Minibinder designs against a Corynebacterium HigA antitoxin

The target is a HigA family addiction module antitoxin from Corynebacterium, or possibly one domain of it.

Target sequence: MTSSIITNKGEESSDIVPVPHPGEVLREEFLEPLGLTQYRLAKDIFSSKSQISKLVRGRIGLSAEMALRLSAYFGNSAE

Starting binder sequence: EKSLFEELRKLAKRNPVAADIANLFKFLEVAYEKGFFSKKKLIKLLKKGFKYLLKKGKFSKKEKKRLKKAFKRRIRRIKKSKRQ

All structures and outcomes here are computed predictions, and none comes from a binding measurement.

The first design mutates the binder from K to E at position 26 and K to F at position 51. K26, in helix 2, only grazes the target's S71, while K51, in helix 3, rests against its V19. Predicted affinity falls relative to the starting sequence, which remains the parent. The model cannot place this binder reliably, so either the charge reversal or the added ring could be responsible.

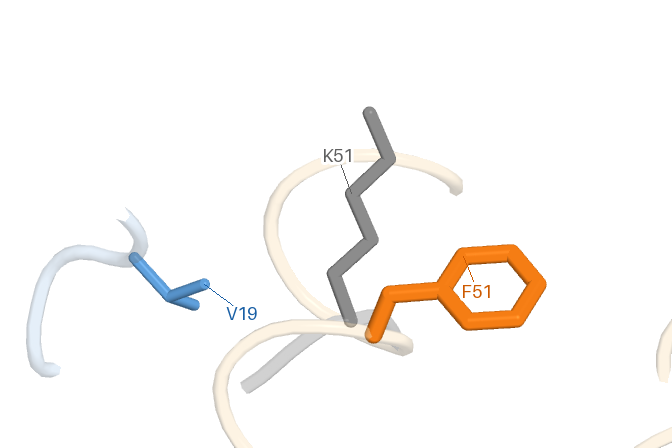
K to F at position 51, overlaid on the parent's pose near target V19, with the old side chain gray, the new one orange and target residues blue. In every panel, a dashed line is a polar contact in that particular model; the discussion ignores those that don't recur across predictions.

The second design combines D to N at position 20 with F to D at position 36. D20, in helix 2, touches target G61 and hydrogen bonds to the backbone of L62. F36, in a binder loop, lies against the target's F30, L34, F74 and A78. The result is a poorer predicted binder with no dependable pose. Losing the charge at 20 and placing a charge against a hydrophobic patch are both plausible costs.

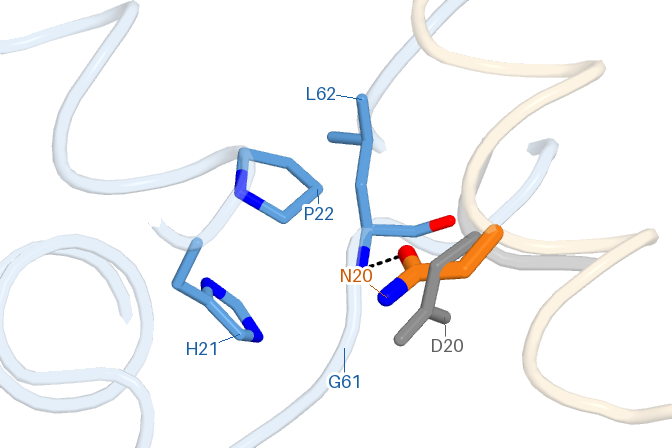
D to N at position 20, with target H21, P22, G61 and L62.

The same two positions change again, with D to G at position 20 and F to V at position 36, replacing the residues that meet target L62 and the hydrophobic patch. This design scores below the parent sequence, and its binding mode is uncertain. Glycine removes the carboxylate and tends to loosen a helix, which may explain the drop, but the pair cannot reveal what valine does alone.

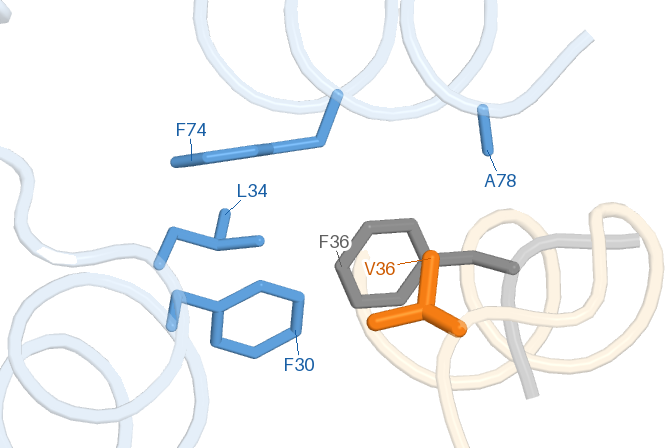
F to V at position 36, with target F30, L34, F74 and A78.

Next come N to I at position 23 and K to L at position 34, both in helix 2. N23 hydrogen bonds to the backbone of target L62 and touches L62, S63 and A64, while K34 lies against target G75. Predicted affinity falls, and no reliable complex emerges. An isoleucine side chain cannot hydrogen bond, so it may suit exposed backbone poorly, though the leucine could also contribute.

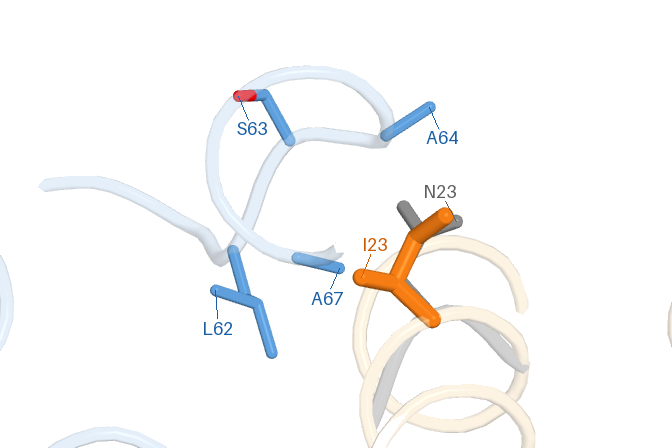
N to I at position 23, overlaid on the parent's pose, with target L62, S63, A64 and A67.

The mutation F to L at position 27 replaces a helix 2 ring that sits among the target's F30, L70, S71 and F74. The design scores about level with the parent sequence and is not carried forward. Leucine keeps the contacts with F30, L70 and S71 but loses F74. A large aliphatic side chain apparently serves here about as well as an aromatic one.

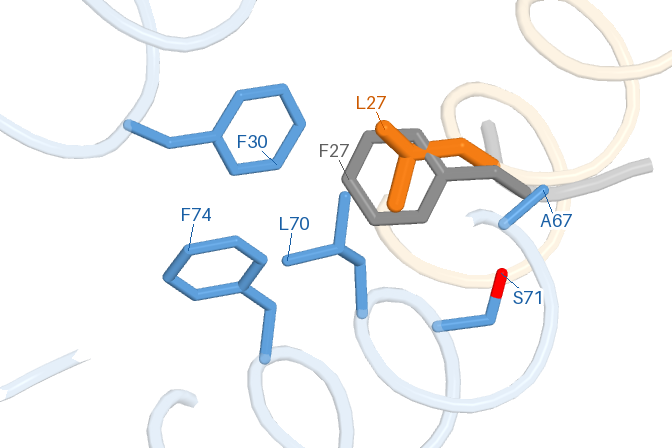
F to L at position 27, with target F30, A67, L70, S71 and F74.

Another design makes K to R at position 26 and K to R at position 55. K26 brushes target S71, and K55, in helix 3, has no lasting contact with the target. Predicted affinity is essentially unchanged, so the parent stays. R26 still only brushes S71, while R55 reaches target P18. Both mutations preserve the charge, and the added contact seems too peripheral to matter.

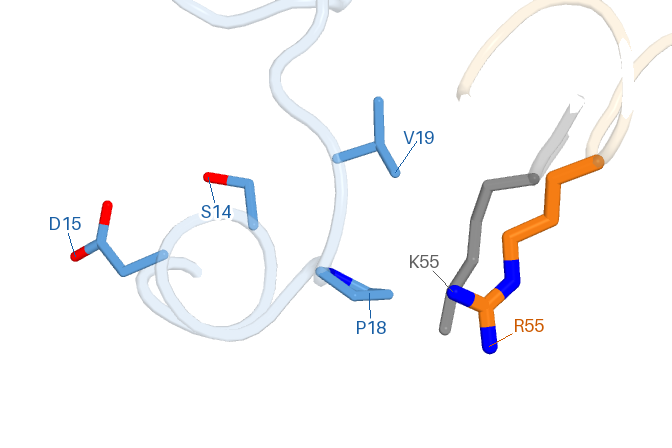
K to R at position 55, with target S14, D15, P18 and V19.

N to S at position 23 is paired with L to R at position 28. N23 supplies a hydrogen bond to the backbone of target L62, and L28, also in helix 2, leans on target F30. The pair makes a poorer predicted binder, whose position on the target is unresolved. Serine may be too short to stand in for asparagine, and arginine brings a charge to a hydrophobic contact. Either could explain the loss.

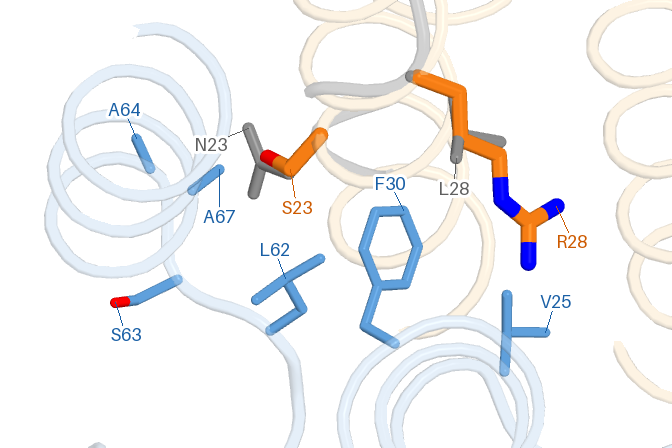
N to S at position 23 and L to R at position 28, overlaid on the parent's pose, with target V25, F30, L62, S63, A64 and A67.

The following design has F to Q at position 27 and L to S at position 45. F27 occupies the surface around target F30, L70 and F74, and L45, in helix 3, lies along target E29. It scores far below the parent sequence and has no trustworthy pose. Since leucine is tolerated at 27, the likely problem is the loss of hydrophobic character, at one position or both.

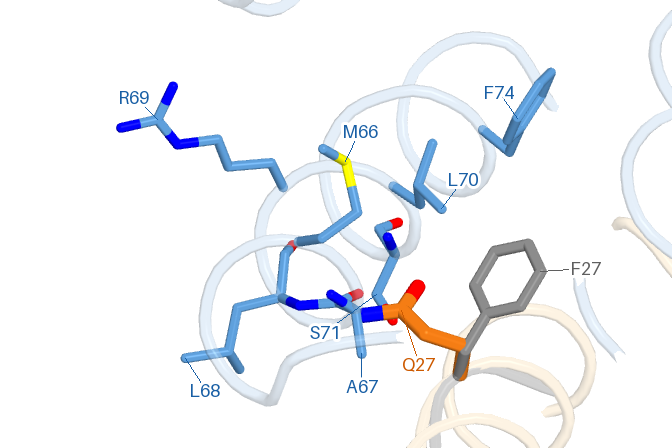
F to Q at position 27, overlaid on the parent's pose, with target residues including A67, L70, S71 and F74.

A single mutation, L to V at position 24, alters the helix 2 residue that nestles against target P22, V25 and L62. Predicted affinity falls, and the model no longer settles on a pose. Valine is shorter than leucine and less at home in a helix, so it probably leaves this hydrophobic hollow underfilled.

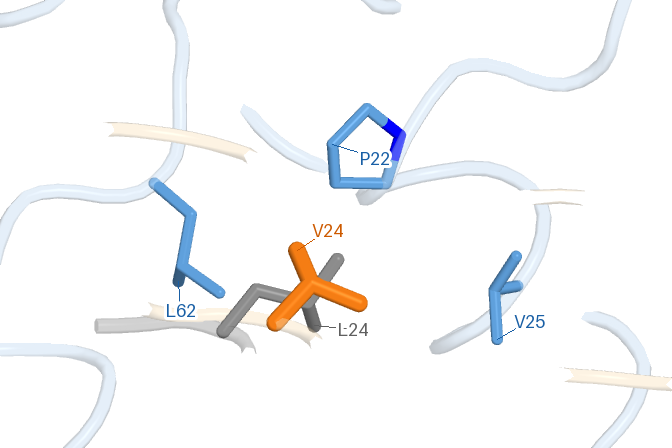
L to V at position 24, with target P22, V25 and L62.

With L to F at position 24, the leucine facing target P22, V25 and L62 gives way to a ring. This is a better predicted binder, and it becomes the parent sequence. F24 touches the same residues. Elsewhere, binder F27 gains target L26 and binder Y52 loses target P20. Together with the valine result, this suggests that the hollow rewards a larger hydrophobic side chain.

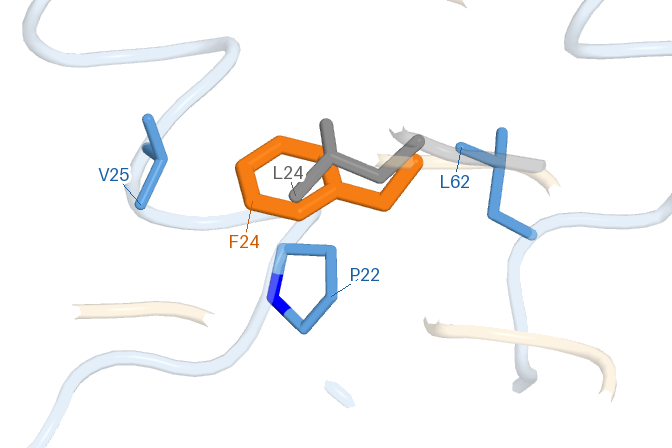
L to F at position 24, with target P22, V25 and L62.

On the new parent, F to V at position 36 is tried alone. The loop phenylalanine here contacts target F30, L34 and F74. The design scores above the parent sequence and replaces it. V36 touches only F74, but binder L45 now reaches target F30 and binder Y52 regains P20. A smaller loop residue may let helix 3 settle closer. The earlier drop with this valine therefore probably came from the glycine at 20, although the parent also differed.

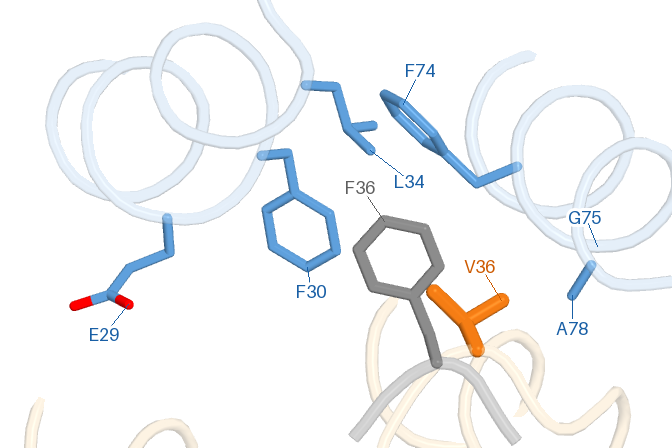
F to V at position 36, with target E29, F30, L34, F74, G75 and A78.

The next design carries D to T at position 20 and L to Q at position 45. D20 still hydrogen bonds to the backbone of target L62, and L45 spans target E29 and F30. Predicted affinity falls sharply, with no credible pose to inspect. The design gives up both a carboxylate and a hydrophobic contact with F30, and their effects cannot be separated.

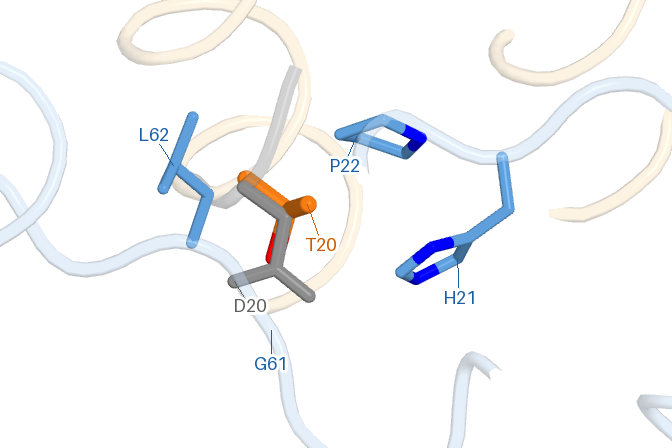
D to T at position 20, with target H21, P22, G61 and L62.

D to S at position 20, on its own, replaces the aspartate that meets target G61 and L62. It is a much poorer predicted binder than the parent sequence. Yet S20 keeps both the G61 contact and the hydrogen bond to the L62 backbone, so the contacts do not explain the loss. The charge or shape of aspartate may be what counts, which would fit the drops in the designs with asparagine, glycine and threonine here.

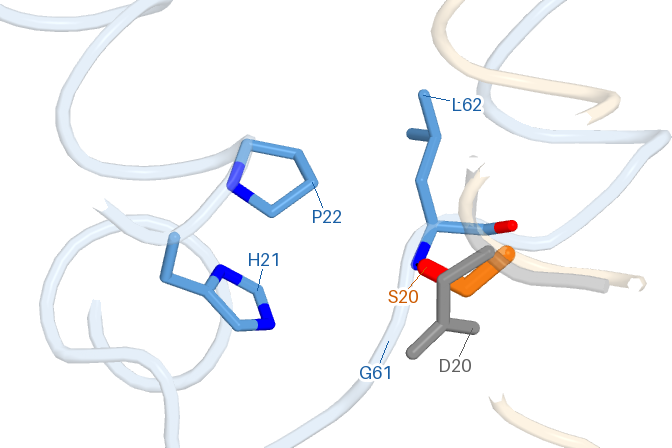
D to S at position 20, with target H21, P22, G61 and L62.

A to Y at position 31 comes together with K to M at position 51. A31, in helix 2, hardly reaches target S71, and K51 rests on target V19. The design scores well below the parent sequence. Y31 presses on target F30 and F74, binder V36 loses F74, and M51 only skims V19. The tyrosine may crowd an already occupied patch, but both designs that remove K51 drop, so that lysine may matter too.

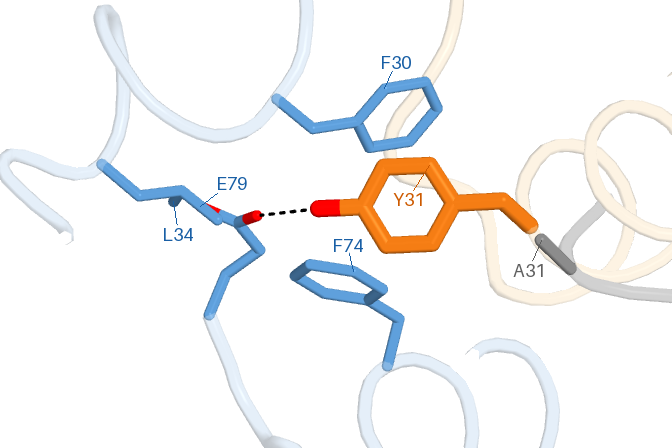
A to Y at position 31, with target F30, L34, F74 and E79.

V to T at position 30 is combined with K to R at position 44. Binder V30, in helix 2, touches target S71, while K44, in helix 3, makes only glancing contact with target E29. Predicted affinity rises, and both mutations enter the parent sequence. T30 stays on S71, R44 forms a salt bridge with E29, and binder K41 gains a hydrogen bond to the E29 backbone. Arginine's reach and threonine's polarity beside a serine could each help, and neither is tested alone.

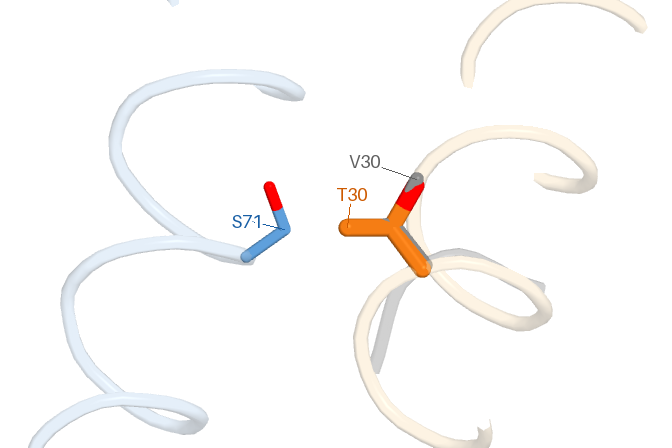
V to T at position 30, with target S71.

A further design makes F to I at position 37 and K to A at position 55. F37, in the binder loop, contacts target F30, and K55 in this parent touches target V19. The result is a better predicted binder, and both mutations are kept. I37 holds on to F30, while A55 makes no stable target contact. Binder F27 picks up target L26 and lets go of A67. A smaller loop residue may again ease packing, or alanine may steady helix 3, but the contacts single out neither.

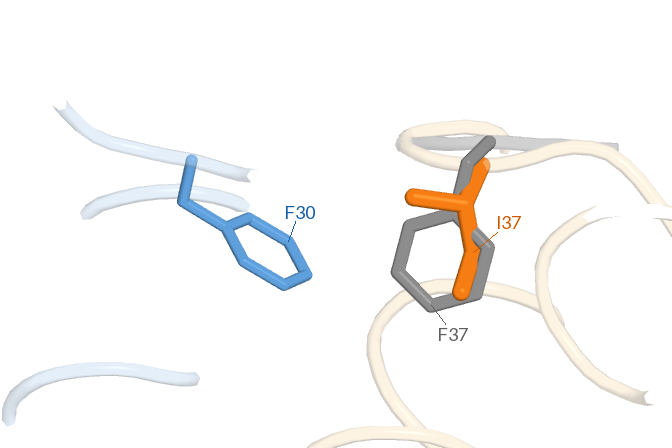
F to I at position 37, with target F30.

This last design is the best overall. It scores far above the starting sequence and has a confidently predicted interface. It differs from the start at F24, T30, V36, I37, R44 and A55.

Final binder sequence: EKSLFEELRKLAKRNPVAADIANFFKFLETAYEKGVISKKKLIRLLKKGFKYLLAKGKFSKKEKKRLKKAFKRRIRRIKKSKRQ

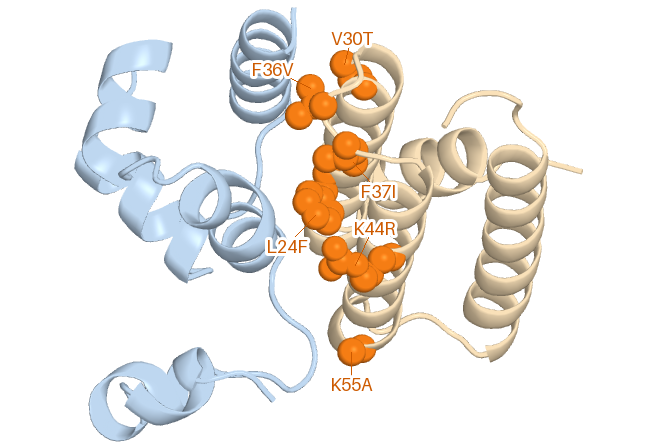
The whole final complex, with the target pale blue, the binder pale orange and the side chains that differ from the start as orange spheres.

Against this target, the predictions favor a hydrophobic face on helix 2 with polar anchors at one end. Binder position 24 does best with a large ring against target P22, V25 and L62. Position 27 takes phenylalanine or leucine near target F30 and L70, with binder L28 also on F30. Aspartate at 20 and asparagine at 23 hydrogen bond to the target's L62 backbone, and only the aspartate's importance is shown by a single mutation.

In the loop, the predictions favor modest hydrophobic residues: valine at 36 against target F74 and, less certainly, isoleucine at 37 against F30. On helix 3, the best design surrounds target E29 with K41, R44 and K48, and sets L45 against E29 and F30. Its Y52, never mutated, covers target V19 through P22.

The clearest things to avoid are replacing binder D20 and shrinking position 24. Paired mutations also argue, less directly, against polar or charged residues at 27, 28, 36 and 45, a bulky ring at 31, and the loss of N23 or K51.